# Reading the interface of a minibinder

The target is 5-formyltetrahydrofolate cyclo-ligase from Lachnospiraceae.

Target sequence: MAAKKEIRARALKERRELPPEVKRSHDREILRLAAAHPFFQNAREIYCYASFRDEVPTAGLIEQAWRDKKLVAVPRVTDGLRMEFCYIESFRQLRPGYFGIPEPEAELLERAAADRDISQTLGTGLPETGEDDILMILPGAAFDRMGSRIGYGKGFYDRYLQDFPRCRRMGLAYMVQCVEEIPAREWDIRAEVVITEKGNFVTCKTNCRKTQ

Starting binder: GYHHLSPGRIRELQERAAATQSQVLDLMQEYVETGLSDEEAEFDPEELARKQAIEAELERLMAELAELVAQLDQAGWVQYFDDEGNVWFIPADQ

Here is the predicted structure of the unmutated complex.
Amino acid sequence: MAAKKEIRARALKERRELPPEVKRSHDREILRLAAAHPFFQNAREIYCYASFRDEVPTAGLIEQAWRDKKLVAVPRVTDGLRMEFCYIESFRQLRPGYFGIPEPEAELLERAAADRDISQTLGTGLPETGEDDILMILPGAAFDRMGSRIGYGKGFYDRYLQDFPRCRRMGLAYMVQCVEEIPAREWDIRAEVVITEKGNFVTCKTNCRKTQ
Amino acid sequence: GYHHLSPGRIRELQERAAATQSQVLDLMQEYVETGLSDEEAEFDPEELARKQAIEAELERLMAELAELVAQLDQAGWVQYFDDEGNVWFIPADQ
């Protein structure tokens, strides 16, 4: 418990304190590497956070997804408790939402396929979505070598992914947000790759530390 | 038809909306940097109370922002988020 709190606070401070020119250089490299990754190349749909402030920016990746004719979904928080992803076709569909961050406007949005209630389509059958069809871009305060993540404290992504396990998962982070190991439970959802300005930070699964 | 407001009133609403947005984001930053998740705070009554107080203030500020945005919308000024996440208001007839 205390170790996660300390890691989160330190990582967020170091990210906030990146010199602007260093951040810009890292942002360019992270965008290049993320867009070139097979998970991004193969995906038909990108579920991506709308970045703000000192987060790794996502606008370039979203624009690349649109140029590639991919669908893009951005999260919104409902009633302060639940996260859902809604398709957008333009940044102009974003409004100040939960905690003032950009969120899809409710009146003009179509829910992403993964959020639809498929029980109401009984007998019509939905195409089975392959794991490679959807890429989720994960924000976070910190990541480790196994892809464990410390979020911002509300657990939205962890809860969402319990009900939506069939997607690829890519974290975006600066190296200053990355540590060797985060205290994590066996059932915690992990990023499969974490793209930094120095490449993929994920190097081994949990079993690599204890190969017995 | 849009409600006609003076240029001075429009500028005042835009300035208040920008200031309120900034307050929301600053308080959100404080909330994230409390260092405890909601699960962790459940077992720390003082931290839980602090997080709840911040959430209540965020709700108040967001309600104020929504009202300002609604007044600007009724006056024909639409909201625009740029690719850096900044909020602008431009006339709907542009």

All structures here are computer models, and every effect on binding is predicted from them rather than measured.

## The binder's helices

Problem 1. Suppose D26Y/L58Y is introduced into the starting binder. What happens to its predicted binding?

Solution. It weakens, so the starting design remains the incumbent, our best so far. In the binder's first helix, Asp26 forms a salt bridge with target Arg53, whereas Tyr26 finds no steady partner. In its second helix, Tyr58 keeps leucine's contact with target Phe99, hydrogen bonds to that residue's backbone and reaches target Tyr98. The lost charge pair may outweigh these gains, but the trial cannot separate the two replacements.

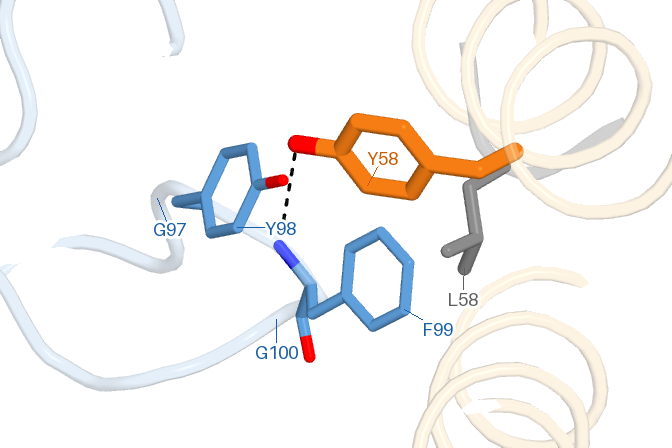
L58Y beside target Tyr98 and Phe99, with the old side chain gray, the new one orange and target residues blue. Here and below, any dashes link polar atoms that lie close in one sampled model; the discussion ignores those that don't recur across predictions.

Problem 2. What does M28F do to the binder's computed affinity?

Solution. It raises it, and this variant becomes the incumbent. Met28, in the binder's first helix, lies against target Phe52 and Phe99. Phenylalanine keeps both and adds target Ile101, which binder Leu25 now touches too. A rigid aromatic ring plausibly fills this hydrophobic patch better than a flexible methionine.

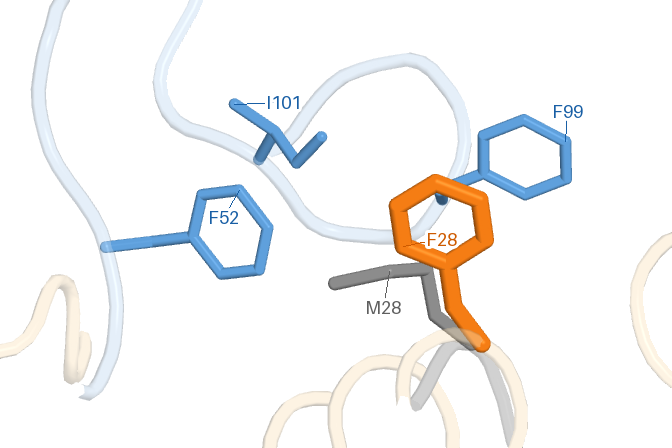
M28F with target Phe52, Phe99 and Ile101.

Problem 3. Can you tell me whether the Q21K variant is predicted to bind more tightly or more loosely than the incumbent?

Solution. Far more loosely. From the binder's first helix, Gln21 rests on target Gly100 and hydrogen bonds to its backbone. Lysine holds no lasting contact, and neighbouring binder Ser22 loses its hydrogen bonds to target Arg53. The neutral amide seems to fit this spot, while a positive charge may be unwelcome so near an arginine.

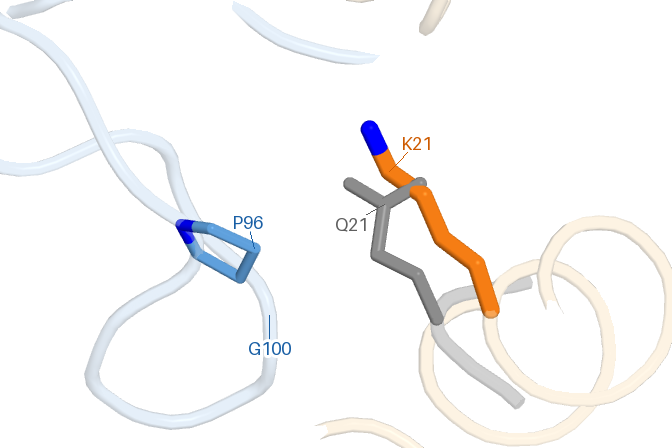
Q21K near target Pro96 and Gly100.

Problem 4. Does D73Y favour binding in the model, or disfavour it?

Solution. It disfavours it, and the incumbent stands. Asp73, in the binder's second helix, has no steady target partner, and tyrosine only grazes target Arg95. Elsewhere some packing is gained, while binder Glu84 and Asn86 lose contacts with target Arg53. The local contacts do not explain the decline.

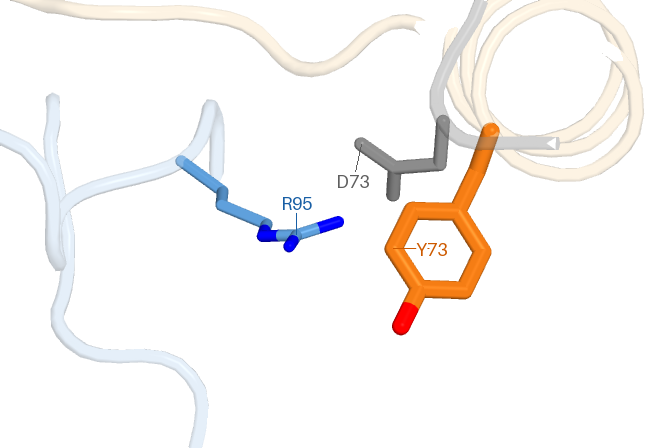
D73Y near target Arg95.

Problem 5. Is D26A expected to harm binding?

Solution. Yes, severely. Alanine cannot form the salt bridge that binder Asp26 makes with target Arg53. Binder Ser22 also lets go of that arginine, and a new hydrogen bond from binder Gln29 evidently fails to compensate. Together with the first trial, this suggests that the negative charge at position 26 matters. Asp26 stays.

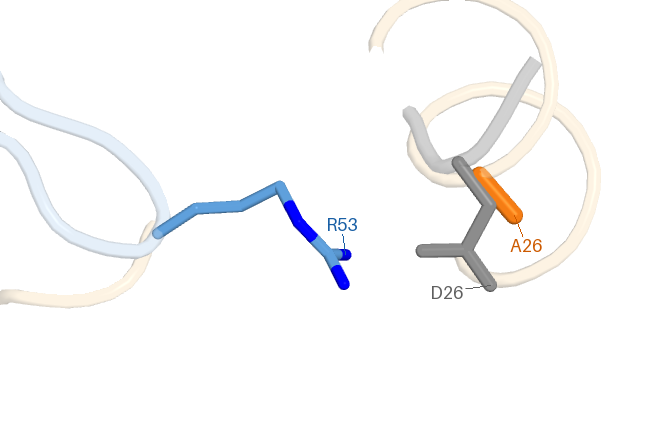
D26A beside target Arg53.

## The binder's loops and the approach to target Arg53

Problem 6. True or false: with E84Q, the binder is no longer predicted to bind as well as the incumbent.

Solution. False; it does about as well, and the incumbent is kept. Glu84, in a binder loop, shares a backbone-to-backbone hydrogen bond with target Arg53. Glutamine preserves that bond, though it stops leaning on the arginine. A main-chain interaction needs no side-chain charge, which may be why this acid is dispensable.

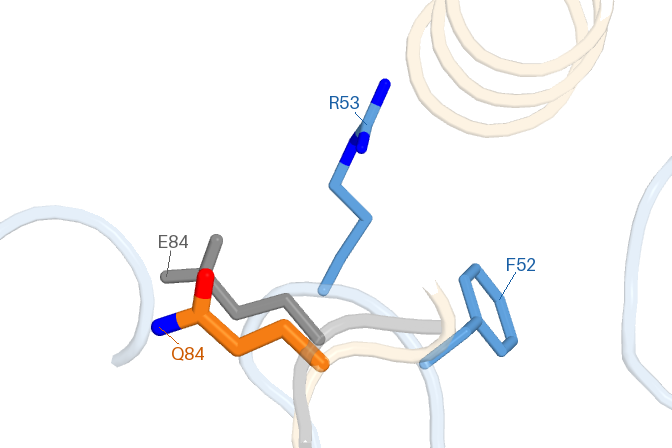
E84Q with target Phe52 and Arg53.

Problem 7. Suppose the binder carries S37A. How does its modelled binding respond?

Solution. It improves, and S37A joins M28F in the incumbent. Binder Ser37 sits in a loop against target Gly153, while alanine only brushes target Tyr152, Gly153 and Lys154. Next door, binder Asp38 gives up contacts with Gly153 and Lys154 and gains a salt bridge to target Arg8. Since alanine itself touches so little, the benefit may come from the loop settling differently without the hydroxyl.

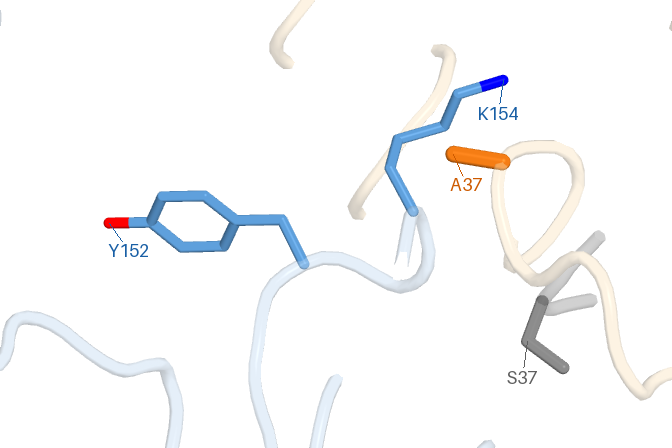
S37A near target Tyr152 and Lys154, with the old binder laid onto the new pose.

Problem 8. What does S22E do to predicted affinity?

Solution. It lowers it, so serine stays. Ser22, in the binder's first helix, hydrogen bonds to target Arg53, and glutamate turns the side-chain link into a salt bridge. However, binder Gln29, Glu84 and Asn86 all lose contacts with that arginine. The longer acid probably disturbs the network around a residue already paired with binder Asp26.

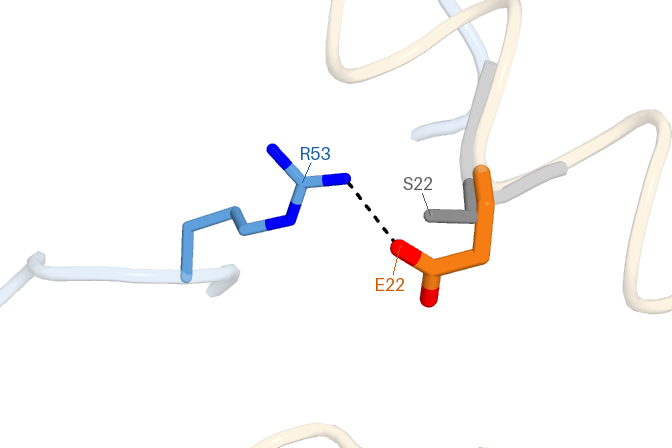
S22E beside target Arg53.

## The binder's strands and the end of its first helix

Problem 9. Would you expect the E33D/Q79P variant to bind more tightly or more loosely than the incumbent?

Solution. More tightly, by prediction, and both replacements are carried forward. In the binder's first helix, the shorter Asp33 keeps the salt bridge to target Arg16 but no longer reaches target Leu12. In its first strand, Pro79 lies against target Arg95 and Pro96, as glutamine did. Proline might present a more rigid, less polar surface, although this trial alone cannot assign the credit.

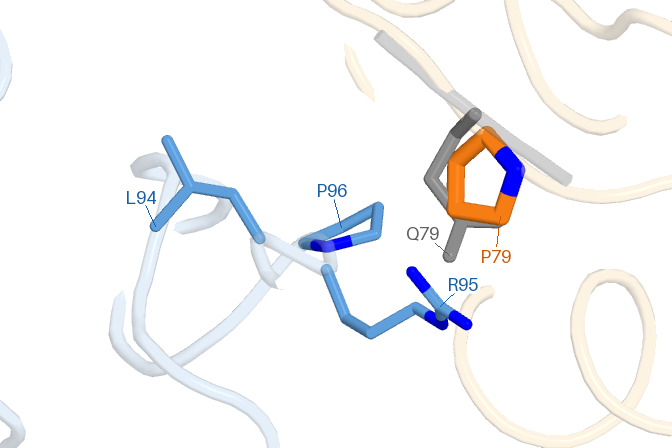
Q79P with target Leu94, Arg95 and Pro96.

Problem 10. Does D33E/Y80M favour or disfavour computed binding?

Solution. Neither, it seems, and the incumbent holds. Binder Glu33 regains target Leu12 while still pairing with target Arg16. In the binder's first strand, Met80 meets target Arg92, where tyrosine had no consistent contact. Either these additions matter little, or the replacements offset each other.

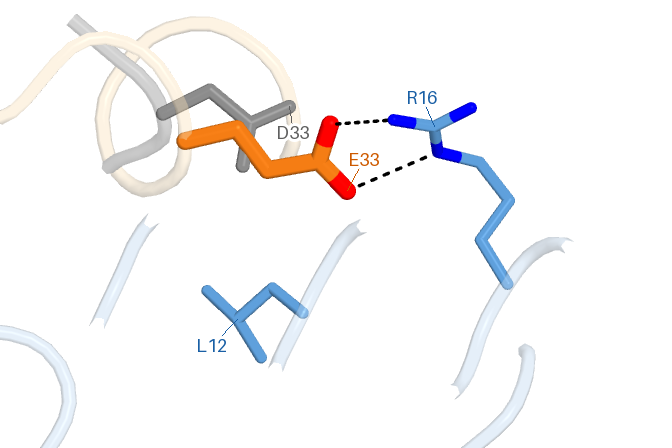
D33E with target Leu12 and Arg16.

Problem 11. Is Q29M likely to harm binding?

Solution. No, it is predicted to be neutral, and it is not adopted. Gln29, in the binder's first helix, only skims target Arg16 and Arg53. Methionine settles against target Phe52, a reasonable partner for a nonpolar chain, but binder Tyr31 loses touch with target Phe99. The contacts shift without a clear net benefit.

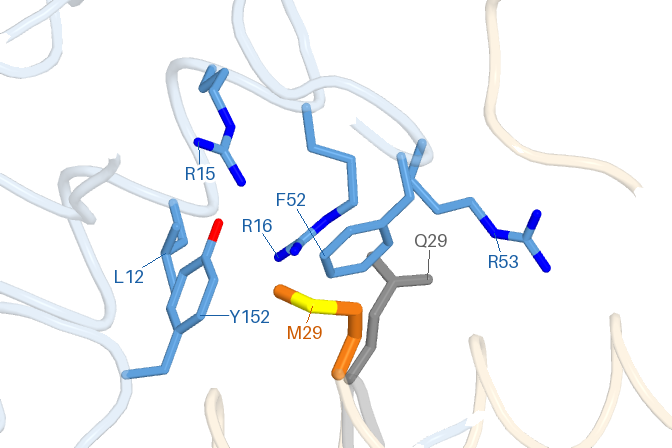
Q29M among target residues including Arg16, Phe52 and Arg53.

Problem 12. True or false: with V87W, predicted binding falls below the incumbent's.

Solution. True, and by a wide margin, so valine stays. Val87, in the binder's second strand, rests on target Pro96. Tryptophan spreads onto target Arg95 and Pro102 as well, yet binder Gln21 loses its packing against target Gly100, and binder Glu84 its backbone bond to target Arg53. The bulky ring may wedge neighbouring surfaces apart.

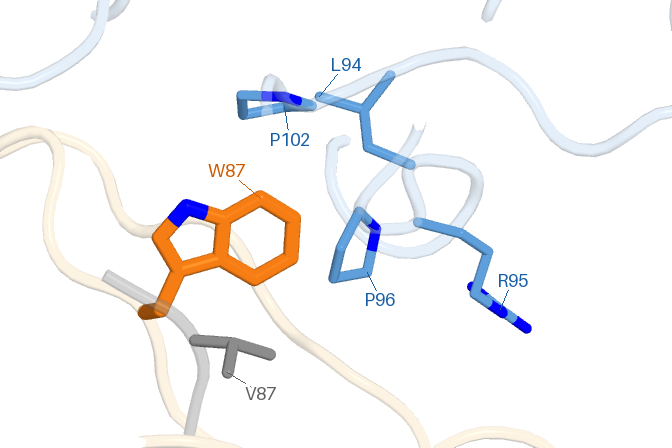
V87W with target Leu94, Arg95, Pro96 and Pro102.

Problem 13. Suppose D33E is introduced alone. What happens to modelled binding?

Solution. Little changes, and Asp33 is retained. Both acids bridge to target Arg16, and glutamate's extra reach to target Leu12 brings no evident advantage. Because this variant undoes E33D while keeping binder Pro79, it points to Q79P as the likely source of the gain in the ninth trial.

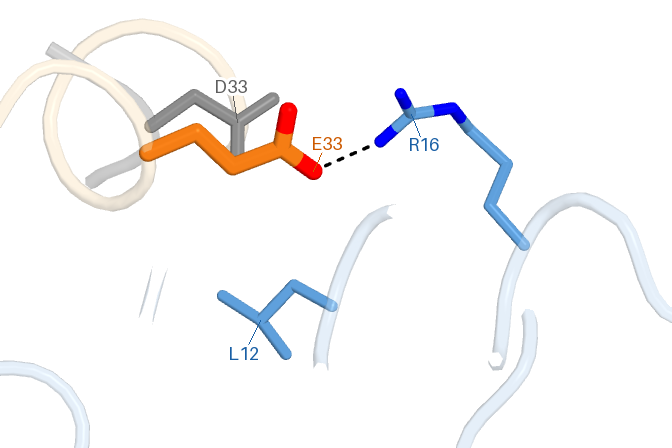
D33E beside target Leu12 and Arg16.

Problem 14. What does Y80M alone do to computed affinity?

Solution. Nothing meaningful, and the incumbent stands. Binder Met80 again lies against target Arg92, a contact that tyrosine lacks. With each replacement now neutral by itself, cancellation is an unlikely explanation for the tenth trial.

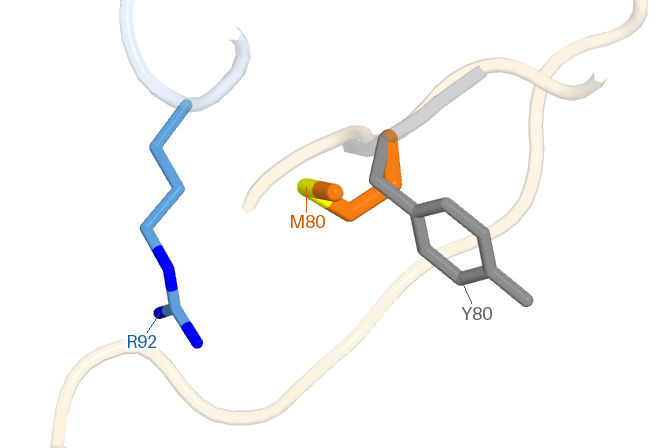
Y80M near target Arg92.

## The binder's first helix and amino terminus

Problem 15. Can you say whether the Q23R variant is expected to bind more tightly or more loosely than the incumbent?

Solution. Neither; it fares about the same and is not kept. Position 23 belongs to the binder's first helix, but neither glutamine nor arginine engages the target steadily there. Unlike at binder position 21, a positive charge apparently has nothing to disrupt.

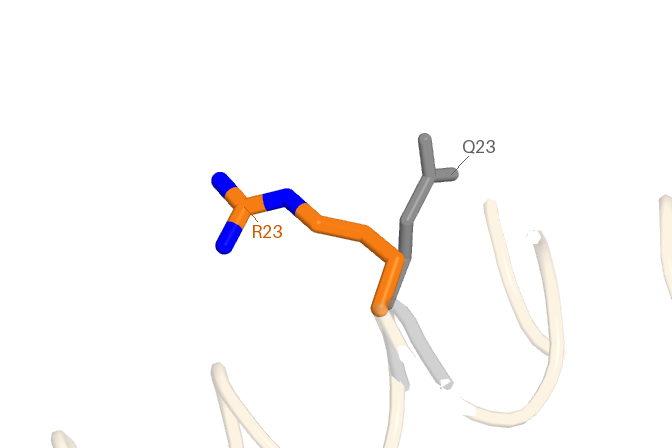
Q23R, with no target residue close enough to be drawn.

Problem 16. Does Q29M/D33E favour or disfavour predicted binding?

Solution. Neither, so the incumbent remains. Binder Met29 trades glutamine's glancing contacts for packing against target Leu12 and Phe52. Binder Glu33 also reaches Leu12 and keeps the bridge to target Arg16. Each replacement is neutral alone, and the contacts do not reveal why their added packing earns nothing together.

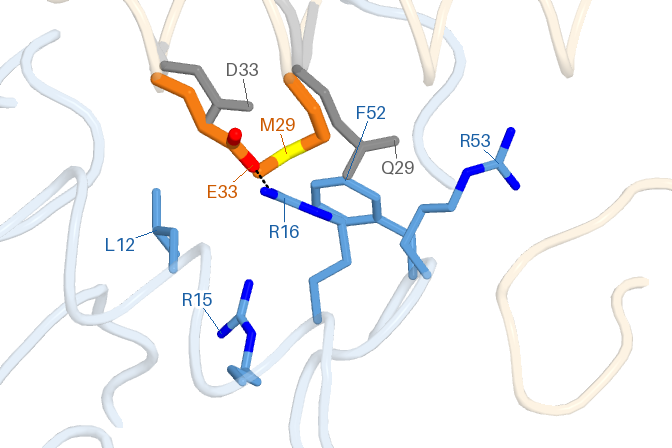
Q29M/D33E among target residues including Leu12, Arg16 and Phe52.

Problem 17. Is H3V likely to be harmful to binding?

Solution. No, the prediction is neutral, and the incumbent is unchanged. Position 3 lies in the binder's amino-terminal loop, where neither histidine nor valine maintains a target contact. The interface presumably does not sense the difference.

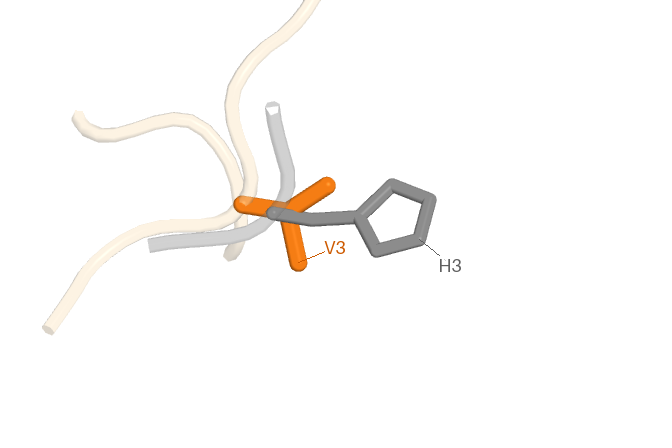
H3V, with no target residue near enough to be shown.

## The interface as a whole

The best design overall carries M28F/E33D/S37A/Q79P. It is predicted to bind far better than the starting design, and its interface is modelled with confidence.

Final binder: GYHHLSPGRIRELQERAAATQSQVLDLFQEYVDTGLADEEAEFDPEELARKQAIEAELERLMAELAELVAQLDQAGWVPYFDDEGNVWFIPADQ

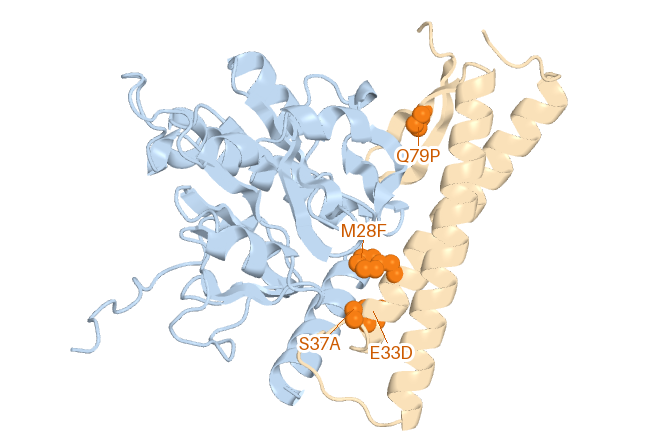
The final complex, with the target pale blue, the binder pale orange and the side chains of M28F/E33D/S37A/Q79P as orange spheres.

What, then, does this target want? The predictions favour a hydrophobic face against target Phe52 and Phe99, with an aromatic ring at binder position 28 supported by Val24, Leu25, Tyr31, Leu58 and Met62. Beside it, they favour well-placed polar groups on the binder: an amide at 21 for the backbone of target Gly100, and a small hydroxyl at 22 and an acid at 26 for target Arg53. Either acid serves at 33, opposite target Arg16.

Around target Pro96, they favour compact binder residues, Pro79 and Val87, alongside Phe81. In the loop after the binder's first helix, they prefer alanine to serine at 37, with the acids at 38 to 40 pairing with target Arg8, Lys154, Arg159 and Arg185.

The predictions argue most strongly against removing the binder's acid at 26, placing lysine at 21 or putting tryptophan at 87, and also against glutamate at 22 and tyrosine at 73. Above all, they favour preserving the contacts around target Arg53 and Gly100 over simply adding new ones.